# Shaping a minibinder against a DUF721 protein

The target was a DUF721 domain-containing protein from the FCB group of bacteria.

Target sequence: MSLTSREDDARRSRHIVTLGEGISRCLRGLGIEDKHREQHALLAFQSVVGELVGQAVAENVEAKEIRKGELVVMVRQDALRHRLLFERDRIQNCLNEAAGGNVVRSIRFWR

Starting binder, 87 residues: DEEEEGISIDDIKEKFEKLKDKFKKVKINSEEIKSTIEDLISNLSDLIEDLLENVDEDDVDEFEAALKEVELVINLIISKARKEEDS

In silico complex, binder last:
């Protein structure tokens, strides 16, 4: 059996689409779409903070969880917490864009 | 000298086997949920087989991302299934 590079690319694209469709059906069928979005928001946190506030700040803060729309962020340094508070609305919007939905409605800072 | 990127085709294969083993260790009573996870694993297996047949180092990151996404979704499914069984 001989496959061209063009046919290999098409088969790979089809498998990627099939996987994505399966994931979407699973998330909808089990009602976990918001939980899935929350996980992606958490995964995006470091990158979003690095872009908006700076990489050094991002390395000193950690997103822990989202509970009932509230993102819990660990930050020990008062100066960094104040900078994050100043950028709170922008951070929230960027996280929700990355998640593909409005899953972060507030941010709580914990020491 | 250290590994720079740290993800190779062999690493993807190992991660996929670990994912399959993780699923086998989880007891799931719902046949529908079990079948859903098996379908996801089968679709990912097809994608990985394409990688192995047509090794293209530029695509390795895409396959790693797919593997991580499937693992994330399976973890959510398992978490939901365990809550329902404990209720």
């Amino acid at each position: 059996m001989s496959l061209t590079s063009r046919e290999d690319d098409a088969r790979r694209s089809r498998h990627i689409v099939t996987l994505g469709e399966g994931i979407s059906r699973c998330l909808r069928g089990l009602g976990i779409e918001d939980k899935h979005r929350e996980q992606h928001a958490l995964l995006a946190f470091q990158s979003v903070v690095g872009e908006l506030v700076g990489q050094a700040v991002a390395e000193n803060v950690e997103a822990k969880e989202i509970r009932k729309g509230e993102l819990v962020v660990m930050v020990r340094q008062d100066a960094l917490r104040h900078r994050l508070l100043f950028e709170r609305d922008r951070i929230q919007n960027c996280l929700n864009e990355a998640a593909g939905g409005n899953v972060v409605r507030s941010i709580r800072f914990w020491r | 000298d250290e590994e720079e990127e740290g993800i190779s085709i062999d690493d993807i294969k190992e991660k996929f086997e670990k994912l399959k083993d993780k699923f086998k260790k989880v007891k799931i009573n719902s046949e529908e949920i079990k079948s859903t996870i098996e379908d996801l694993i089968s679709n990912l297996s097809d994608l990985i087989e394409d990688l192995l047949e047509n090794v293209d180092e530029d695509d390795v990151d895409e396959f790693e991302a797919a593997l991580k996404e499937v693992e994330l979704v399976i973890n959510l499914i398992i978490s939901k299934a365990r809550k329902e069984e404990d209720s």

All structures and outcomes here were computed, so the verdicts reflect predictions rather than measured affinities.

The binder met the target with its second and third helices. In the middle, its Leu40, Leu47, Val70, Val73 and Ile77 covered a largely hydrophobic strip that included target Ile16, Leu19, Ile23, Cys26, Leu27 and Leu30. At one end, acidic binder residues paired with target Arg11 and Arg12. Along the side, binder Glu69 hydrogen-bonded to target His36 and His40.

Each variant made three substitutions in the current lead, the best binder so far.

## 1. Leu44 to Ala, Leu47 to Asp, Asp50 to Tyr

On helix 2, Leu44 grazed target Leu19, Leu47 covered His15 and Ile16, and Asp50 bonded to Arg11 and His15. With the starting design as baseline, the substitutions lowered predicted affinity. Tyr50 hydrogen-bonded to target Arg11, while Asp47 met His15 and Leu19. Losing salt bridges and placing a charge beside a leucine probably both hurt.

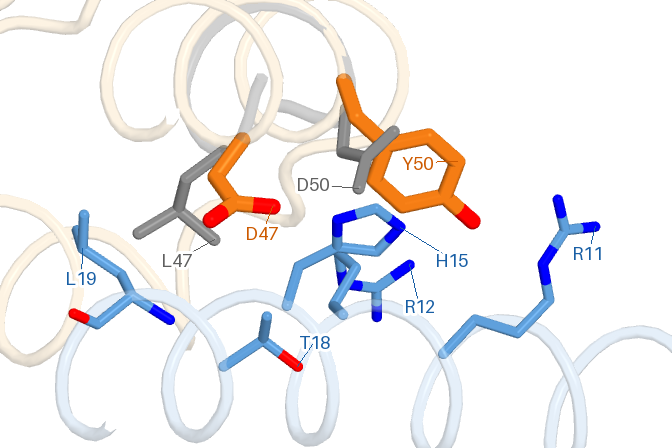
Asp50 to Tyr and Leu47 to Asp near target Arg11, His15 and Leu19, with the old binder laid onto the new pose (old side chains gray, new orange, target blue). Here and below, any dashes link polar atoms that lie close in one sampled model; some don't hold up in repeat predictions, and the text doesn't count them.

## 2. Asp46 to Lys, Glu69 to Gln, Ile77 to Thr

Asp46 contacted target His15, Glu69 bonded to His36 and His40, and Ile77 rested on Cys26 and Leu30. The modelled effect on binding was strongly negative. No reliable pose emerged, though removing two acids and making a hydrophobic contact polar were both plausible costs.

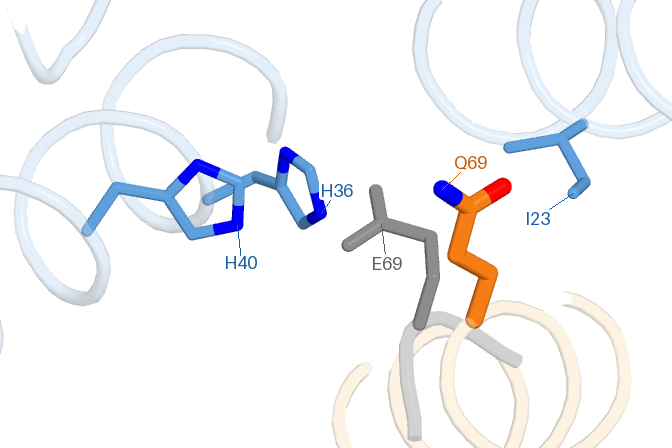
Glu69 to Gln near target Ile23, His36 and His40.

## 3. Glu53 to Tyr, Leu76 to Lys, Ile77 to Val

Glu53 paired with target Arg11, Leu76 lay against Lys35, His36 and Gln39, and Ile77 touched Cys26 and Leu30. Judged against the current lead, predicted binding was greatly diminished. The binder could not be placed confidently. Its Lys76 may have repelled target Lys35.

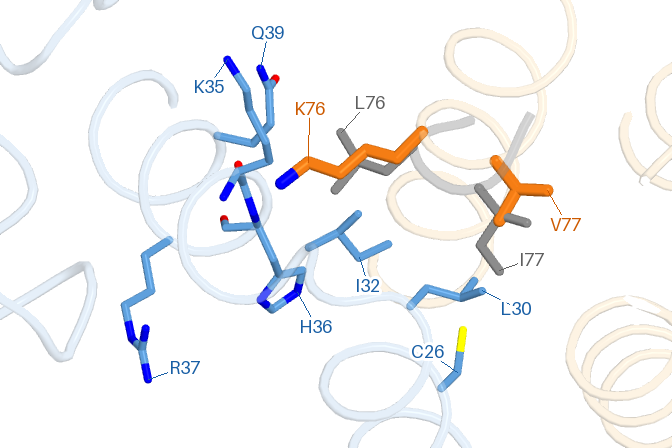
Leu76 to Lys and Ile77 to Val, overlaid on the earlier pose, near target Leu30, Lys35 and His36.

## 4. Val26 to Ala, Asn43 to Leu, Val70 to Ser

Val26, on helix 1, had no steady target contact, while Asn43 and Val70 both touched target Leu19. The model indicated a stronger interface, and this variant became the current lead. Binder Leu43 packed against target Thr18 and Leu19, while Ser70 only brushed Leu19 and Ile23. Replacing an amide with a hydrocarbon beside the hydrophobic strip was a plausible benefit, though never tested alone.

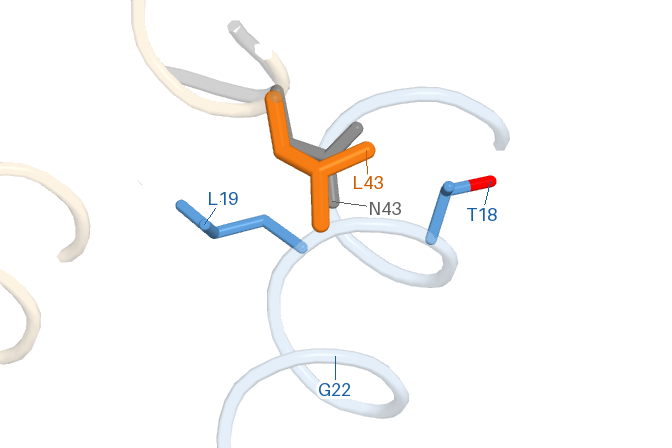
Asn43 to Leu near target Thr18, Leu19 and Gly22.

## 5. Leu40 to Glu, Leu47 to Phe, Val73 to Leu

Leu40 covered target Gly22, Ile23 and Cys26, Leu47 met His15 and Ile16, and Val73 met Ile23 and Leu27. Predicted affinity stood far below that of the current lead. There was no dependable pose. Burying Glu40 against nonpolar residues was probably costly, and the two larger side chains may have added crowding.

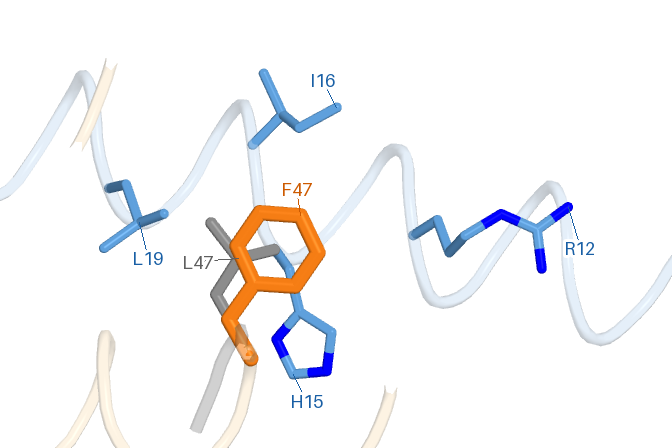
Leu47 to Phe near target His15, Ile16 and Leu19.

## 6. Glu32 to Leu, Asp56 to Arg, Ile77 to Val

Glu32 had no steady partner, Asp56 in the loop grazed target Arg12, and Ile77 touched Leu30. The variant was predicted to roughly preserve affinity and was not carried forward. Val77 still reached target Leu30. Arg56 paired with target Asp9 but also approached Arg12, so attraction and repulsion may have cancelled.

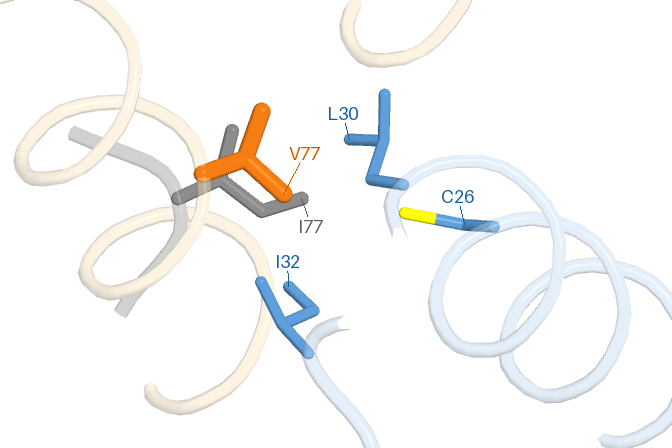
Ile77 to Val near target Cys26, Leu30 and Ile32.

## 7. Asp39 to Glu, Asn54 to His, Phe63 to Tyr

Asp39 made no lasting contact, Asn54 touched target Asp8, and Phe63 leaned on Arg12. These substitutions raised predicted affinity, and the variant became the current lead. Glu39 formed a salt bridge with target Arg25, His54 hydrogen-bonded to Arg11, and Tyr63 stayed on Arg12. Binder Glu62 also gained a salt bridge to that arginine. Fuller engagement of the arginines, helped by glutamate's extra reach, probably explained the gain.

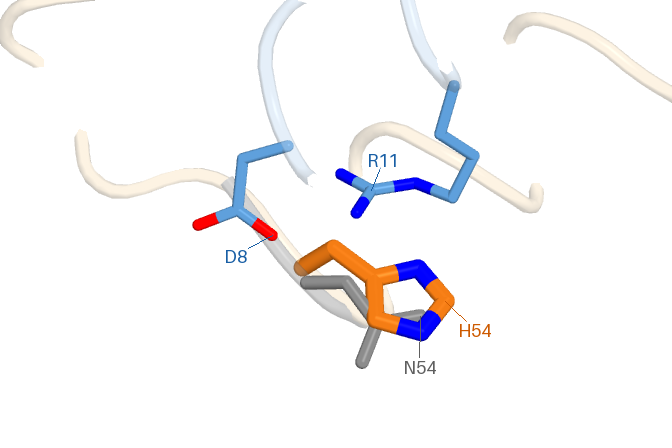
Asn54 to His near target Asp8 and Arg11.

## 8. Leu40 to Phe, Ala66 to Ile, Ile77 to Ala

Leu40 sat on target Ile23 and Cys26, Ala66 skimmed Leu19, and Ile77 met Leu30. The computed effect on binding was sharply negative. No convincing pose was found. Phe40 and Ile66 may have been too bulky, and Ala77 too short to reach its partner.

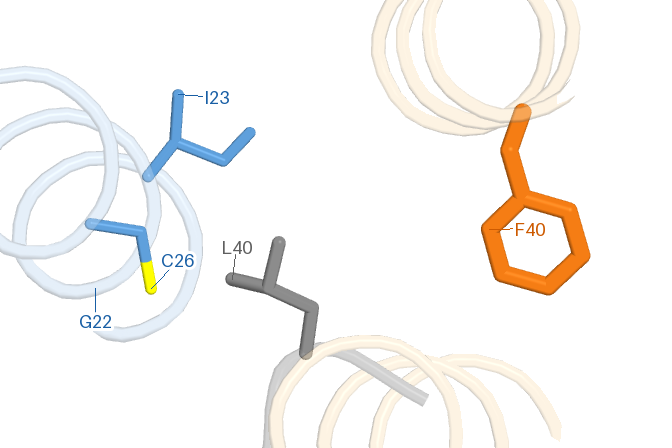
Leu40 to Phe, overlaid on the earlier pose, near target Gly22, Ile23 and Cys26.

## 9. Glu39 to Lys, Asp50 to Lys, Asp59 to Glu

Glu39 and Asp50 paired with target Arg25 and Arg11, respectively, while Asp59 brushed Arg12. Against the current lead, the variant showed diminished predicted binding. Both salt bridges vanished, and binder His54 let go of target Arg11. A new bridge from Glu59 to target Arg12 apparently could not offset two charge reversals.

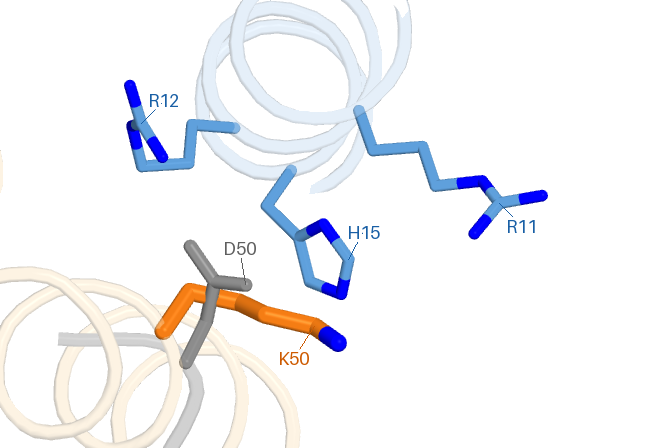
Asp50 to Lys near target Arg11, Arg12 and His15.

## 10. Ile33 to Leu, Asp46 to Lys, Val73 to Phe

Ile33 touched target Leu30, Asp46 grazed His15, and Val73 nestled against Ile23 and Leu27. The modelled interface weakened greatly. Phe73 added contact with target Cys26, but binder Leu40 lost it, and Glu39 lost its salt bridge. The ring may have displaced its neighbours, while Lys46 added positive charge near an arginine-rich surface.

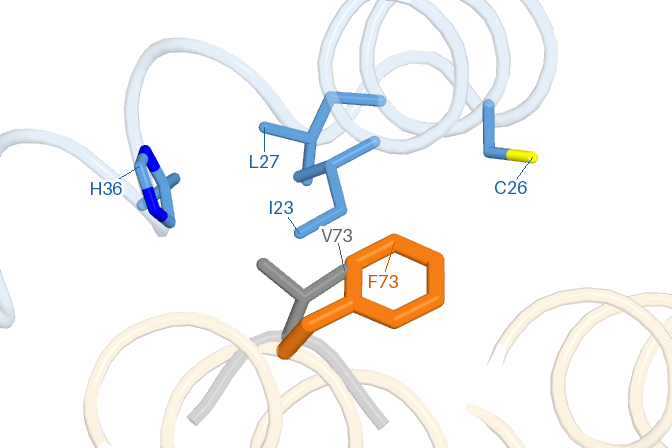
Val73 to Phe near target Ile23, Cys26 and Leu27.

## 11. Leu47 to Ile, Glu62 to Arg, Leu72 to Ala

Leu47 touched target His15, Glu62 met Arg12 and Ile16, and Leu72 covered the target's Gln39, His40 and Leu43. Expected affinity fell far below that of the current lead. Arg62 bonded to target Asp9 and Ser13 but sat near positive Arg12, and Ala72 scarcely reached Gln39. Repulsion and lost packing probably outweighed the new contacts.

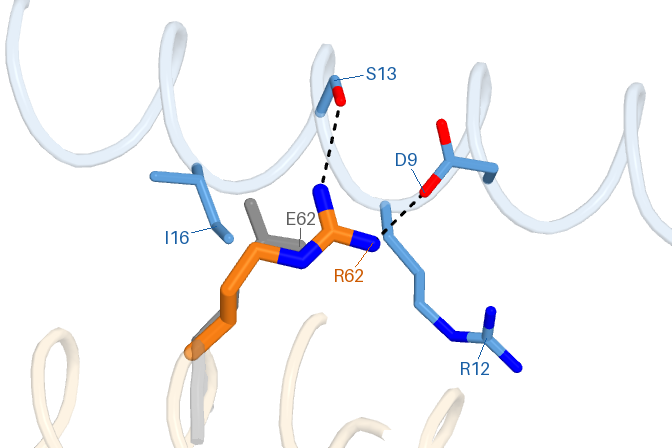
Glu62 to Arg near target Asp9, Arg12 and Ser13.

## 12. Asp50 to Glu, Ser70 to Asp, Leu72 to Lys

Asp50 engaged target Arg11 and His15, Ser70 skimmed Leu19 and Ile23, and Leu72 lay on target Gln39, His40 and Leu43. The substitutions were predicted to reduce affinity severely. The pose was unresolved, but placing charges at binder positions 70 and 72, beside nonpolar surface, was a likely penalty.

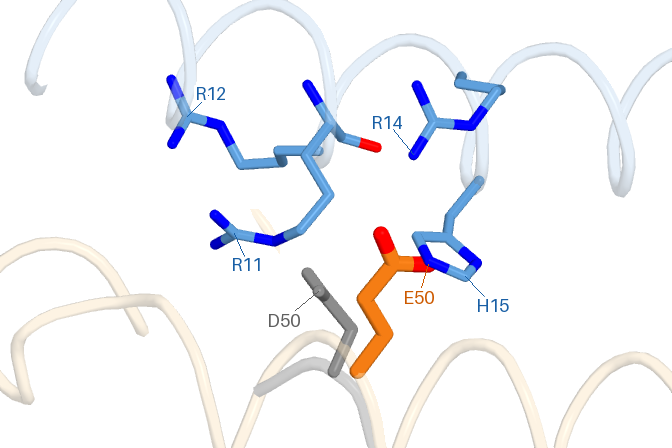
Asp50 to Glu, overlaid on the earlier pose, near target Arg11 and His15.

## 13. Glu32 to Tyr, Tyr63 to Gln, Val73 to Met

Glu32 grazed target Leu30, Tyr63 rested on Arg12, and Val73 met Ile23 and Leu27. Relative to the current lead, the changes lowered predicted affinity steeply. The binder shifted, gaining contacts around target Gly29 and Leu30 while losing some at Arg11, His15 and Leu19. Met73 reached target His36 and Gln63 left Arg12, either of which might have encouraged the shift.

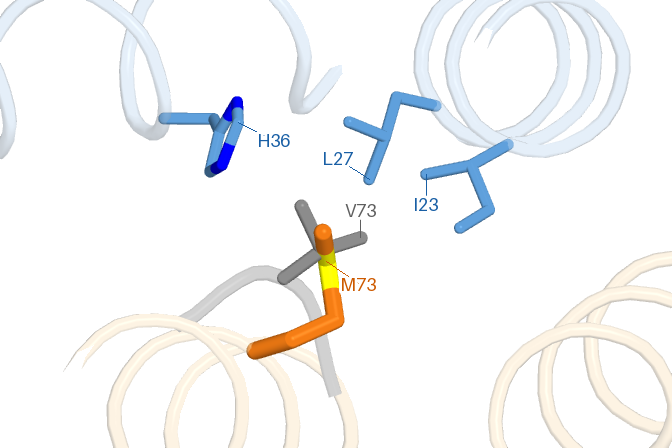
Val73 to Met near target Ile23, Leu27 and His36.

## 14. Asp50 to Glu, Lys68 to His, Glu85 to Asn

Asp50 contacted target Arg11 and His15, while Lys68 and Glu85 had no steady partners. The predicted effect on binding was negative. Glu50 kept the bridge to target Arg11 but left His15 and approached negative Asp8. With His68 and Asn85 contributing little contact, the longer acid was the likeliest cause.

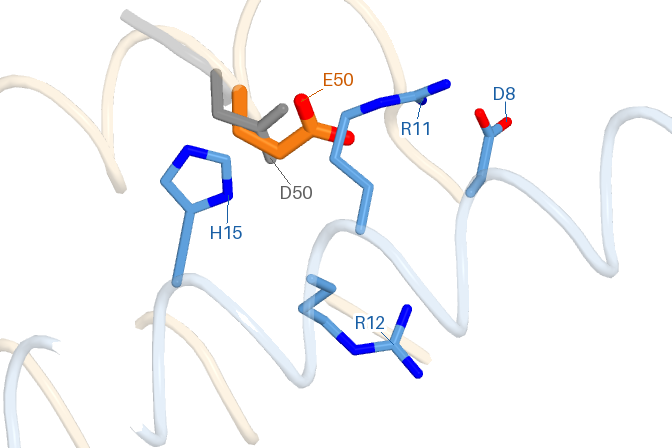
Asp50 to Glu near target Asp8, Arg11 and His15.

## 15. Leu43 to Ala, Leu47 to Phe, Glu69 to Asp

Binder Leu43 touched target Leu19, Leu47 touched His15, and Glu69 bonded to His36 and His40. Judged against the current lead, computed binding was much diminished. All three positions kept their partners, and Phe47 added target Ile16 and Leu19. Some packing disappeared elsewhere, including Val73 on target Ile23, but the contacts did not readily explain so large a drop.

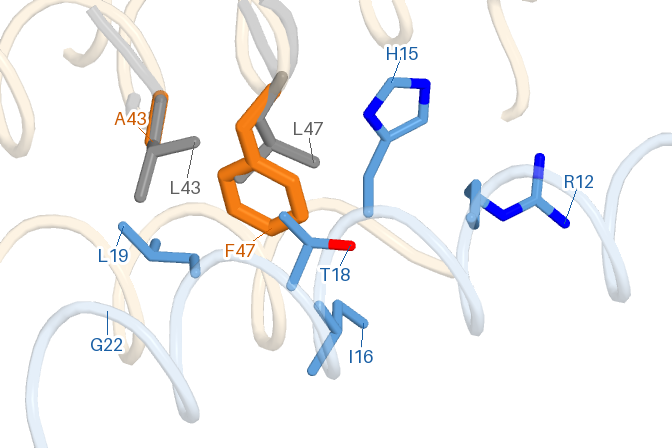
Leu47 to Phe and Leu43 to Ala near target His15, Ile16 and Leu19.

## 16. Asp46 to Thr, Glu69 to Ala, Leu76 to Tyr

Asp46 brushed target His15, Glu69 held His36 and His40, and Leu76 lay against His36 and Gln39. The model pointed to a far weaker interface. It offered no trustworthy pose. Alanine cannot make glutamate's side-chain hydrogen bonds, and Tyr76 may have been too large.

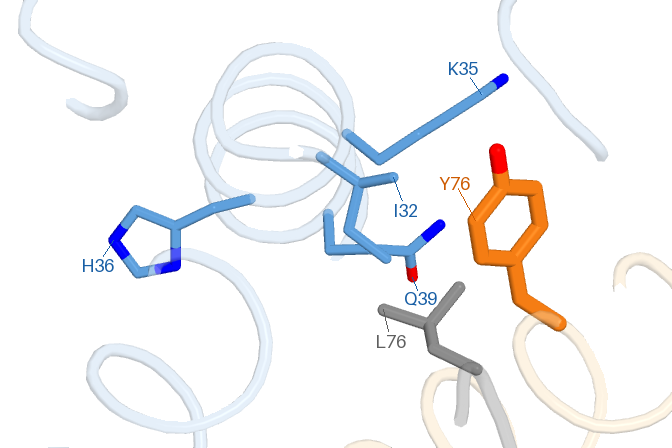
Leu76 to Tyr near target Lys35, His36 and Gln39.

## 17. Leu40 to Lys, Tyr63 to Gly, Leu72 to Asp

Leu40 covered target Ile23 and Cys26, Tyr63 met Arg12, and Leu72 touched target Gln39, His40 and Leu43. Predicted affinity ended far below that of the current lead. The binder's placement was uncertain. Charges probably spoiled two packing sites, and glycine may have loosened helix 3.

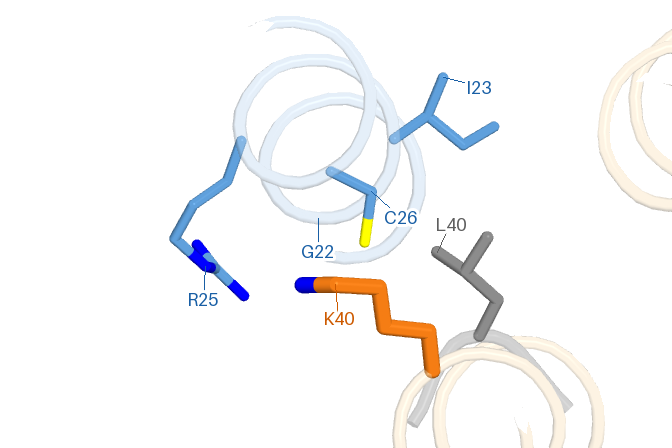
Leu40 to Lys, overlaid on the earlier pose, near target Ile23, Arg25 and Cys26.

## 18. Asp50 to Phe, Ala66 to Ile, Glu69 to Val

Asp50 paired with target Arg11, Ala66 grazed Leu19, and Glu69 bonded to His36 and His40. The variant was predicted to reduce affinity drastically. No clear pose remained, plausibly because hydrophobic side chains could replace neither acid's polar bonds.

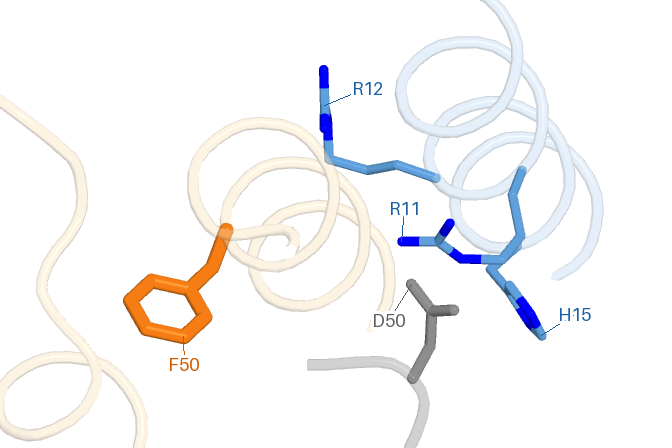
Asp50 to Phe, overlaid on the earlier pose, near target Arg11, Arg12 and His15.

## The final design and what the target wants

The best design was variant 7, with predicted binding far better than the start. It combined Val26 to Ala, Asn43 to Leu and Val70 to Ser with Asp39 to Glu, Asn54 to His and Phe63 to Tyr.

Final sequence: DEEEEGISIDDIKEKFEKLKDKFKKAKINSEEIKSTIEELISLLSDLIEDLLEHVDEDDVDEYEAALKESELVINLIISKARKEEDS

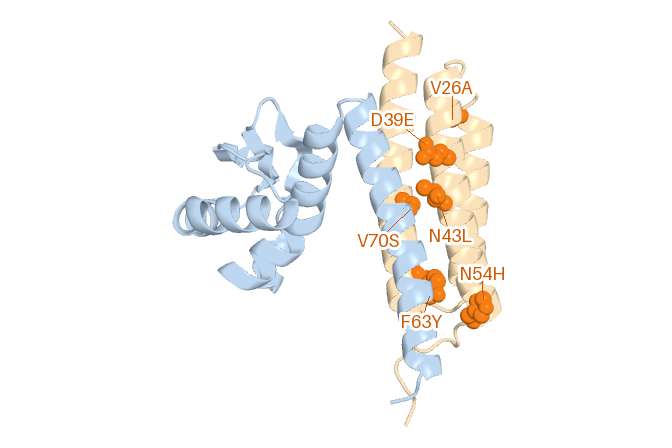
The final complex, with the target pale blue, the binder pale orange and side chains that differ from the start as orange spheres.

Because substitutions came in groups, preferences at single positions remain inferences. In the centre, the predictions favored medium-sized aliphatic side chains: Leu40 on target Ile23 and Cys26, Leu43 on target Leu19, Leu47 on target His15, and Val73 on target Ile23 and Leu27. Binder Leu72 and Leu76 extended this packing around target Gln39. Position 77 appeared to accept isoleucine or valine against target Leu30.

Around that centre, they favored polar partners of the right length: Glu39 for target Arg25, Asp50 and His54 for target Arg11, Glu62 and an aromatic residue at 63 for target Arg12, and Glu69 for target His36 and His40. Every variant that replaced binder Asp46, Asp50 or Glu69 fared worse, even when positions 50 and 69 received the other acid.

The predictions argued against charges at binder positions 40, 47, 70, 72 and 76, extra bulk at 40, 66 and 73, and positive residues in place of the acids paired with the target's arginines. Overall, they favored a snug hydrophobic centre bordered by well-placed acids.